# Nanobody swaps against an Hsp90 ATPase activator homologue domain

A tyrosine on a helix, with tryptophans and phenylalanines for company, marks this binding site. The target is an Activator of Hsp90 ATPase homologue 1/2-like C-terminal domain-containing protein from Chloroflexota. All structures and binding outcomes here are computer predictions, not measurements.

Target: MADVEKSRTIRAPIAAVWAALTDVDGIEGWMGVGQVQELDLTIGGRIAFFGDSTTGAFTVIDRPRRLAYTWRQAEWPAGWADSRVEWELSPAAEGTTVRLCHSHFPNEAERVSHDEGWDTYFLDPLQSRLESAD

Starting nanobody: QVQLQESGGGLVQAGGSLRLSCAASGIDLKLAFAAWYRQTPGKQRERIAIIYPFGSTSYVDSVKGRFTISRDDAKNTMYLQMNSLIPEDTAVYYCNLLALANGENEDFWGRGTQVTVSS

Computed backbone of the complex, before any changes:
């Protein structure tokens, strides 16, 4: 089963992209007010989105380049292992290259759903917000 | 303008099934939280089913295992499949969308459809 991999070049400085992924107000500016239930930005700290329907724990915090956390949906049975999300940011000539990798899906149906969902709920609104923030 | 139209309600015998539909216009359904509520006279509306981003669903205990929420993005329509109906399910059923766009949270409601379950 293949991983979900995405890449975008966003016309914003790397510090702005980092803040939009790690600060509650920064995230809710594109994700929607009230859509972050928890964000404890420490290794092992809890992250929770969308009414706790999506939860995880931070595994890498390497500001401003790398951010990683575990990821599970609330309806996944307790015996299913968490999946893994990794963000990698790098400077580019016209902004920041943002790479996302989501791996260790419990099945193909979850991978397919998340492949579309990453564009719809994360990357499209993130890019739109950051590129319109003049 | 966002418009939501429920259909599929009606009278059904206990133990029967109904499928409610909610057609949306003026908003892309996948850009919102999609939910079903129900209301009996004199009580507050109760959210009974919701679809979250990334496809997770949640139900109140009274309908778990009997009702299924789903959506068809191509038709911009969400559904509630209601099985093993009991008289206590008699209510007006409303579809609801909570918009996720650009940091604004706005609810949209349908006009409701009556479901009546006879014993």
């Amino acid at each position: 089963m293949a991983d979900v991999e995405k890449s975008r070049t966003i016309r914003a400085p790397i510090a702005a992209v980092w803040a939009a992924l790690t600060d509650v107000d920064g995230i809710e500016g594109w994700m929607g007010v009230g859509q972050v239930q928890e964000l404890d930005l420490t290794i092992g700290g809890r992250i929770a989105f969308f009414g706790d329907s999506t939860t995880g724990a931070f595994t890498v915090i390497d500001r401003p380049r790398r951010l990683a956390y575990t990821w599970r949906q609330a309806e996944w049975p307790a015996g299913w292992a968490d999946s893994r999300v990794e963000w990698e940011l790098s400077p580019a000539a016209e902004g920041t290259t943002v790479r996302l990798c989501h791996s260790h899906f419990p099945n193909e149906a979850e991978r397919v759903s998340h492949d579309e969902g990453w564009d719809t709920y994360f990357l499209d609104p993130l890019q739109s917000r950051l590129e319109s923030a003049d | 303008q966002v418009q939501l139209q429920e259909s599929g309600g009606g009278l059904v015998q206990a133990g029967g099934s109904l499928r409610l539909s909610c057609a949306a216009s003026g908003i892309d359904l996948k850009l919102a939280f999609a939910a079903w509520y129900r209301q009996t006279p004199g009580k507050q509306r109760e959210r009974i089913a919701i679809i979250y981003p990334f496809g997770s669903t949640s139900y109140v205990d009274s309908v778990k295992g009997r009702f299924t929420i789903s959506r068809d993005d191509a038709k911009n329509t969400m559904y509630l499949q209601m099985n093993s109906l009991i008289p206590e399910d008699t209510a007006v059923y409303y579809c609801n969308l909570l918009a996720l766009a650009n940091g604004e949270n706005e609810d949209f409601w349908g006009r409701g459809t009556q479901v009546t379950v006879s014993s």

Numbering is sequential, not by an antibody scheme. Swaps are always in the binder. Each mutant is compared with the parent, the best design so far, and its swaps carry forward only if it becomes the new parent.

## P53M, F54K and N105R

In CDR2, P53 rests on target F50 and Y121, and F54 nestles among target aromatics including W71, W118 and F122. CDR3's N105 contacts target V33. How does this mutant compare with the parent?

Prediction: It binds far worse. No reliable pose emerges. Lysine probably suits the aromatic pocket poorly, but any of the swaps could contribute.

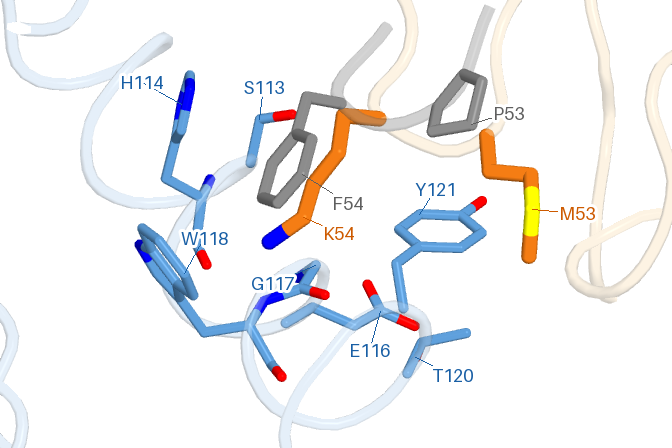
F54K and P53M overlaid on the parent's pose near target W118 and Y121, with old side chains gray, new ones orange and target residues blue. In every panel, a dashed line is a polar contact in that particular model; the text counts only contacts that most of the models share.

## L31K

L31 in CDR1 grazes target T120. Does lysine raise binding?

Prediction: It doesn't; binding is about flat. K31 lies against T120, while binder L100 loses target Q35, perhaps an even trade.

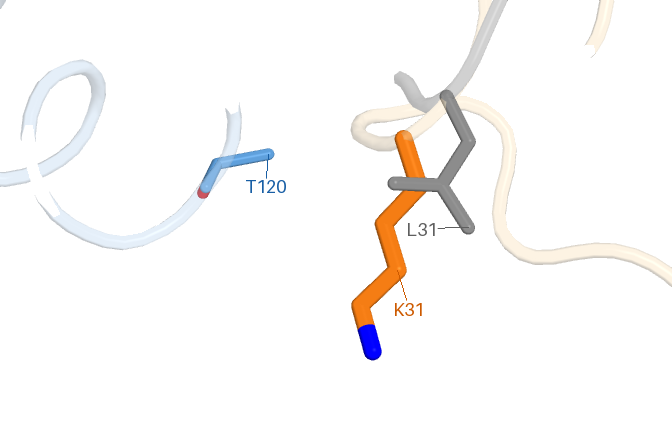
L31K beside target T120.

## P53N and G103A

P53 sits on target F50 and Y121; CDR3's G103 skims target E28, G29, G32 and V33. Is binding better after these swaps?

Prediction: No, it's far worse. The pose is uncertain. Losing proline's rigid, nonpolar ring may be responsible, though alanine's effect cannot be separated.

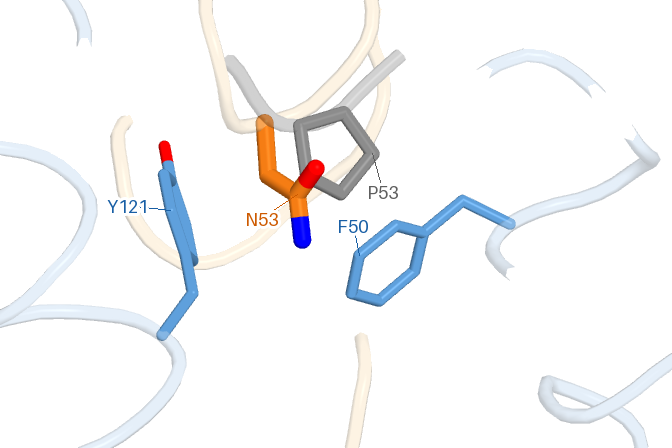
P53N with target F50 and Y121.

## S56E

S56 in CDR2 hydrogen-bonds to target Q73. How does the glutamate mutant compare?

Prediction: It binds far worse, with no dependable placement. The longer, negative side chain may crowd this spot and repel nearby target E75.

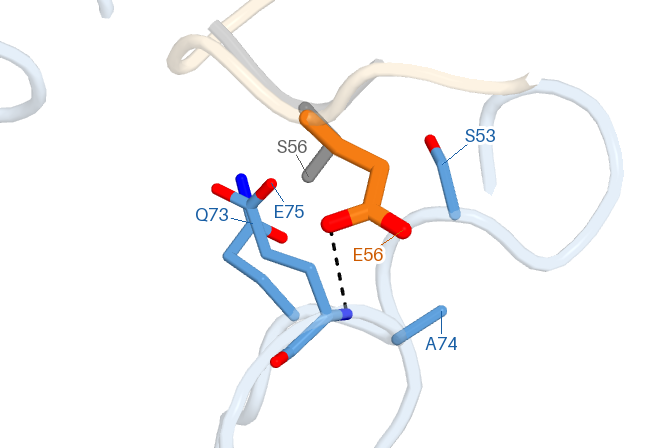
S56E near target Q73 and E75.

## L100G

L100 in CDR3 leans on target Q35 and Y121. Does glycine raise binding?

Prediction: It doesn't; it lowers it. The pose is unresolved. Removing the side chain probably costs packing and loosens the loop.

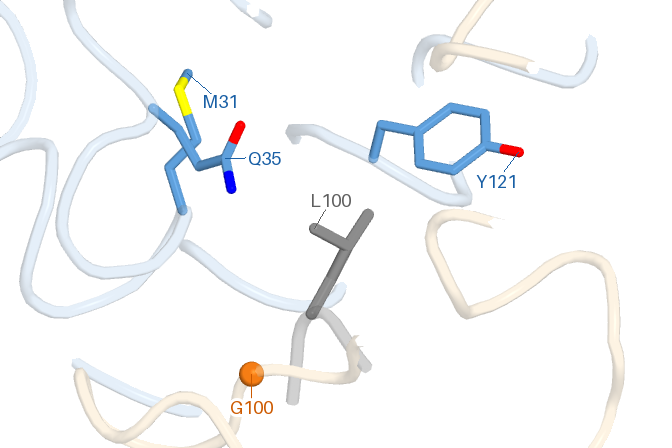
L100G with target M31, Q35 and Y121.

## Y52I

Y52 in CDR2 lies against target F50 and S53. Is binding better with isoleucine?

Prediction: No, it's far worse. No trustworthy pose appears. Isoleucine may fit this spot poorly, but there are no contacts to show why.

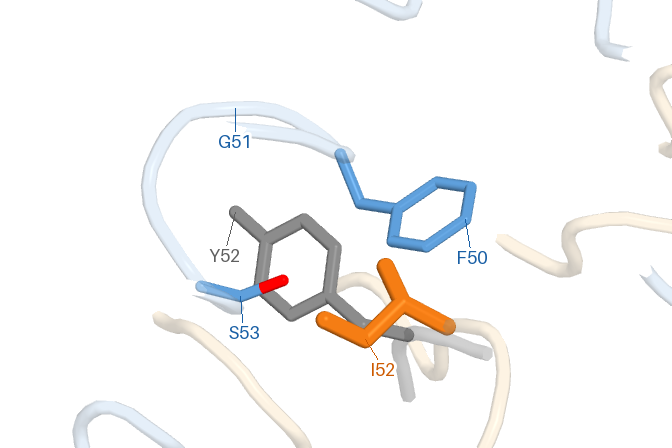
Y52I beside target F50, G51 and S53.

## P53K, F54L and G103L

P53 contacts target F50 and Y121, F54 fills the aromatic pocket, and G103 brushes the target near G29. How does this mutant compare?

Prediction: It binds far worse and cannot be placed reliably. Leucine may underfill the pocket, but the accompanying swaps prevent assigning blame.

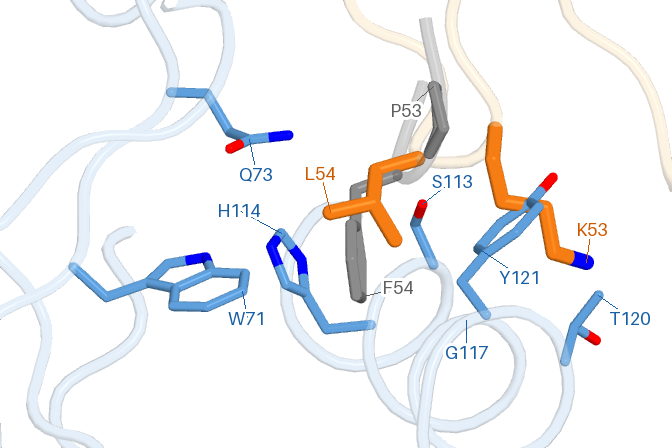
F54L and P53K overlaid on the parent's pose near target W71, H114 and Y121.

## G55N

G55 in CDR2 only grazes target E75 and S113. Does asparagine raise binding?

Prediction: It does, and this becomes the parent. N55 itself makes little contact. Binder Y52 gains target G51 and binder S56 hydrogen-bonds to target E75, while some other contacts lapse. The benefit may come from the loop settling differently.

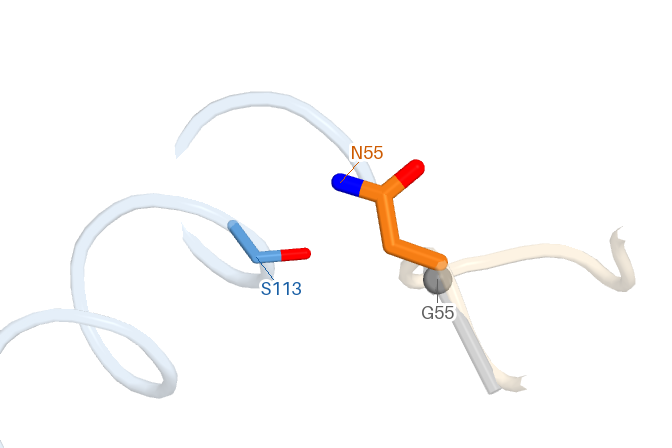
G55N beside target S113.

## F54M

F54 nestles against target W71, H114, G117, W118 and F122, and shares a backbone hydrogen bond with target S113. Is binding better with methionine?

Prediction: No, it's far worse, and the pose becomes uncertain. This lone swap suggests that hydrophobicity is not enough: the pocket seems to need a flat ring.

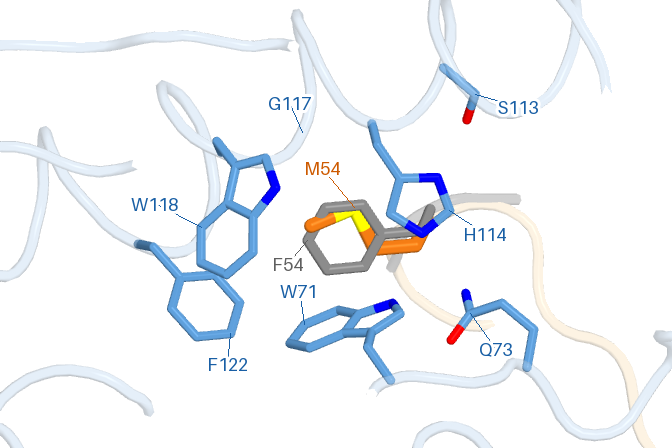
F54M among target W71, H114, W118 and F122.

## L100I

In this parent, L100 only brushes target W30 and M31. How does isoleucine compare?

Prediction: It binds comparably. I100 meets target G32, while binder N105 loses target V33. Either branched hydrophobic side chain seems acceptable.

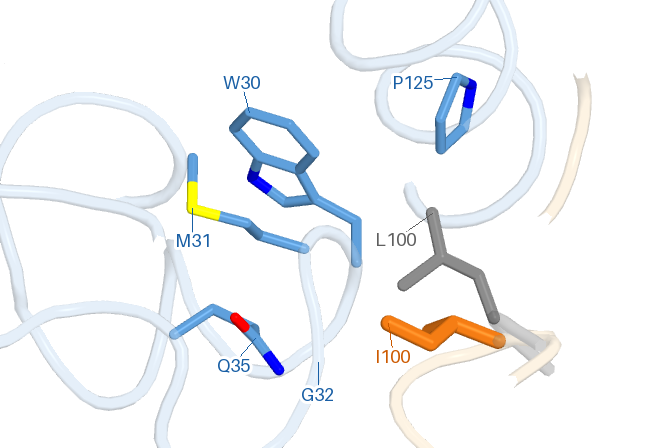
L100I near target W30, M31 and G32.

## Y52V, N102S and G103N

Y52 contacts target F50, G51 and S53. In CDR3, N102 skims target G29, S128 and R129, and G103 bonds backbone to backbone with G29. Do these swaps raise binding?

Prediction: They don't; binding is about flat. V52 and N103 make little contact, but S102 meets target G29, and binder F54 and L100 regain target F50 and Q35, respectively. These gains may compensate. Tyrosine at 52 is thus dispensable here, and the contacts don't explain why isoleucine fared so differently.

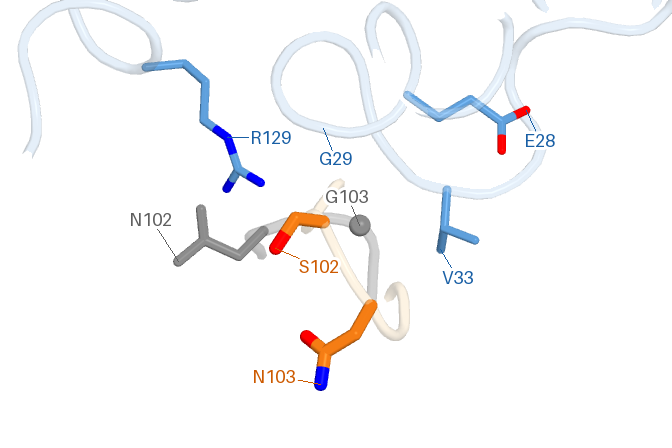
N102S and G103N near target G29 and V33, with the parent overlaid on the new pose.

## F33D

F33 in CDR1 rests on target Q35 and F50. Is binding better with aspartate?

Prediction: No, it's far worse, with no credible pose. Burying a charge against the target's phenylalanine is probably costly.

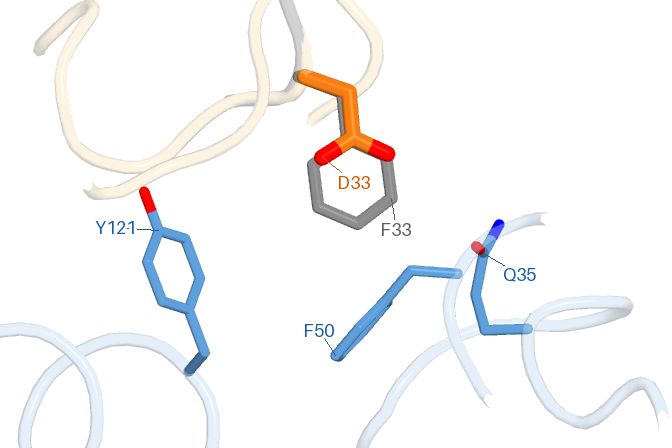
F33D overlaid on the parent's pose near target Q35, F50 and Y121.

## T57I, L100I and D107E

CDR2's T57 grazes target E75, L100 brushes target W30 and M31, and CDR3's D107 has no lasting contact. How does this mutant compare?

Prediction: It binds better and becomes the parent. I100 fits against target M31, G32 and Q35; I57 stays marginal and E107 stays clear. L100I alone was neutral, so the gain seems to need at least one of the other swaps.

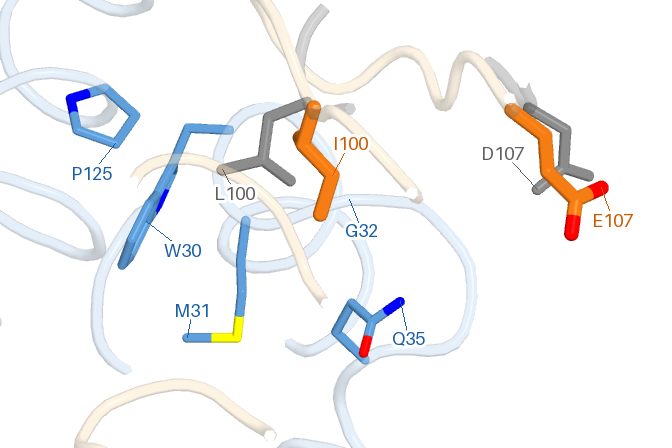
L100I and D107E, shown with target M31, G32 and Q35.

## L31K and F33L

L31 skims target T120, and F33 lies on target Q35 and F50. Does this pair raise binding?

Prediction: It does, giving a new parent. Both new residues touch the target only lightly, while binder N105 regains target V33. The contacts leave the gain largely unexplained, but position 33 evidently can do without a ring.

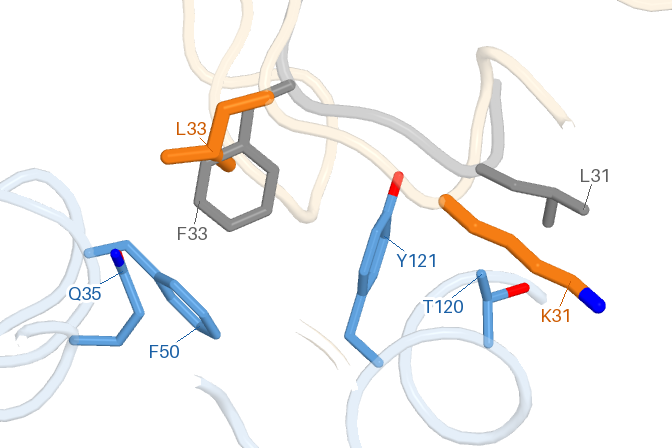
F33L and L31K near target Q35, F50, T120 and Y121.

## I57L

I57 makes only glancing contact with target E75. Is binding better with leucine?

Prediction: Not better; about unchanged. L57 grazes E75 too, as expected for a similar side chain at the rim.

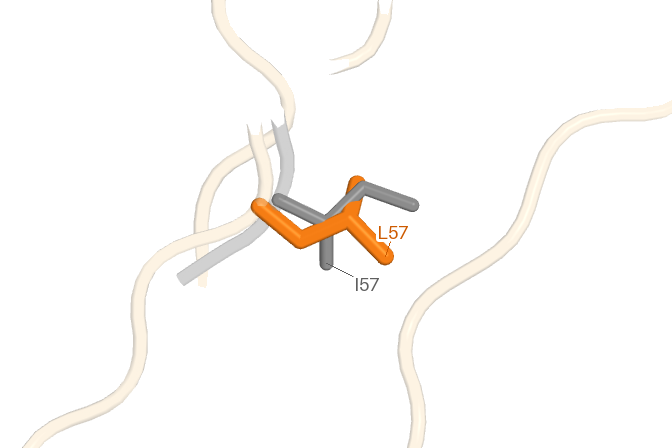
I57L, with no target residue close enough to draw.

## I57N

I57 still just brushes target E75. How does asparagine compare?

Prediction: It binds worse. N57 has no lasting contact. Despite new hydrogen bonds elsewhere, binder F54 loses target W118, I100 loses target Q35, and G103 loses its bond to target G29. A hydrophobic residue at 57 may help indirectly by supporting the loop.

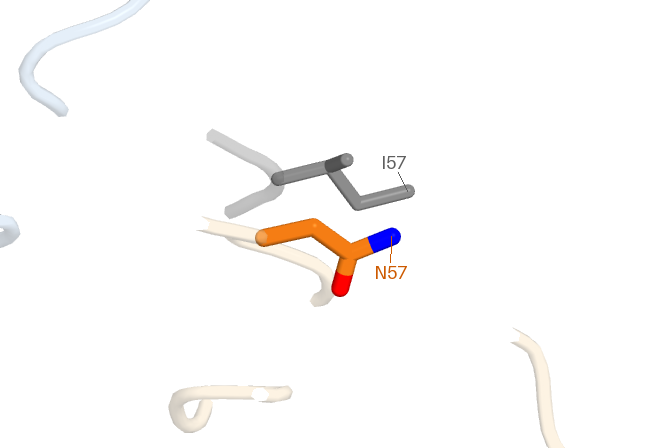
I57N, with no target residue near enough to show.

## S56R, I100L and N105W

S56 hydrogen-bonds to target E75. I100 contacts target Q35 and F50 and bonds to target G32's backbone, while N105 touches target V33. Do these swaps raise binding?

Prediction: They don't; they lower it sharply. R56 forms salt bridges with target E75 and E110, and W105 covers target W30 to G32. However, the pose shifts, L100 disengages and binder G103 loses its backbone bond. The bulkier side chains may win local contacts at the expense of overall fit.

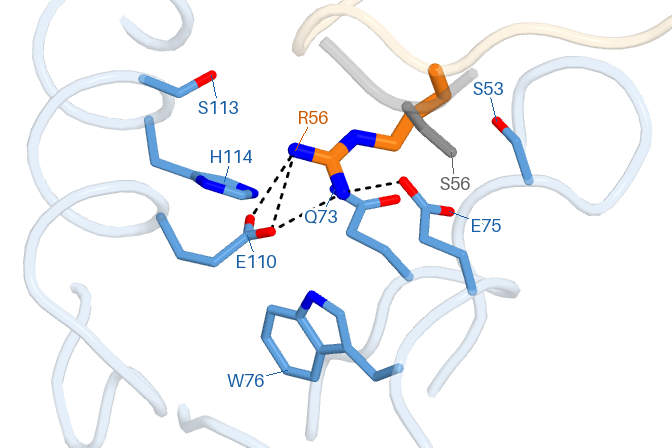
S56R near target Q73, E75 and E110.

## N102T

N102 bonds backbone to backbone with target W30. Is binding better with threonine?

Prediction: Better, yes, and the swap is kept. T102 bonds to the backbones of target W30 and G32. Binder A101 gains a backbone bond to target M31 and touches target P125, and I100 reaches target Y121, though F54 loses target W118. Threonine's branched side chain may favor an extended backbone suited to this pairing.

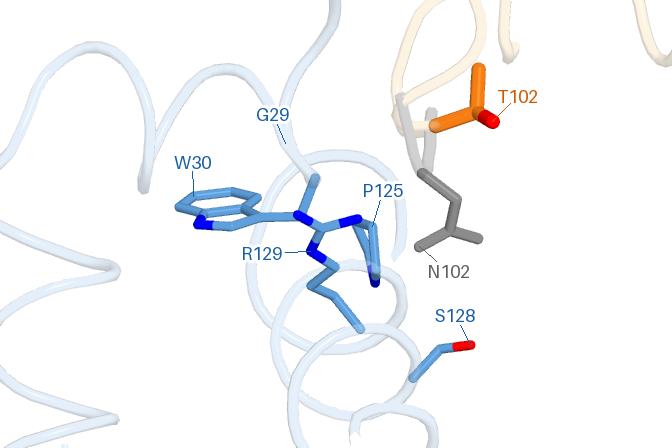
N102T near target G29, W30 and P125.

## What this target wants

The best design carries L31K, F33L, G55N, T57I, L100I, N102T and D107E. It is predicted to bind far better than the start, with a confidently modelled interface.

Final nanobody: QVQLQESGGGLVQAGGSLRLSCAASGIDLKKALAAWYRQTPGKQRERIAIIYPFNSISYVDSVKGRFTISRDDAKNTMYLQMNSLIPEDTAVYYCNLLAIATGENEEFWGRGTQVTVSS

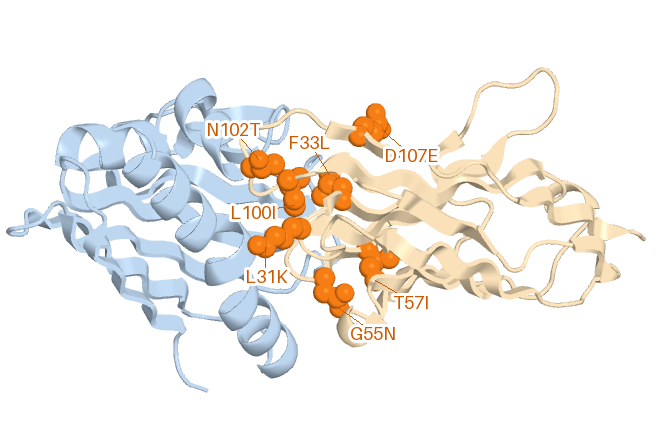
The final complex, with the target pale blue, the binder pale orange and changed side chains as orange spheres.

The predictions favor an aromatic anchor at binder F54, among target W71, H114, Y121 and F122. Beside it, binder Y52 and P53 cover target F50. Both are worth keeping, although P53 is never swapped alone and valine at 52 is tolerated in one combination.

In CDR3, they favor a branched hydrophobic residue at 100 against target Q35 and Y121, followed by A101, T102 and G103, whose backbones pair with target G29 to G32. Elsewhere on the binder, they favor asparagine at 55, a small hydrogen-bonding residue at 56, and hydrophobic residues at 33 and 57. Binder K30, never varied, keeps its salt bridge to target E116.

The predictions argue against losing the ring at binder position 54, acids at 33 or 56, isoleucine at 52, glycine at 100, asparagine at 57, and bulky additions that shift the pose.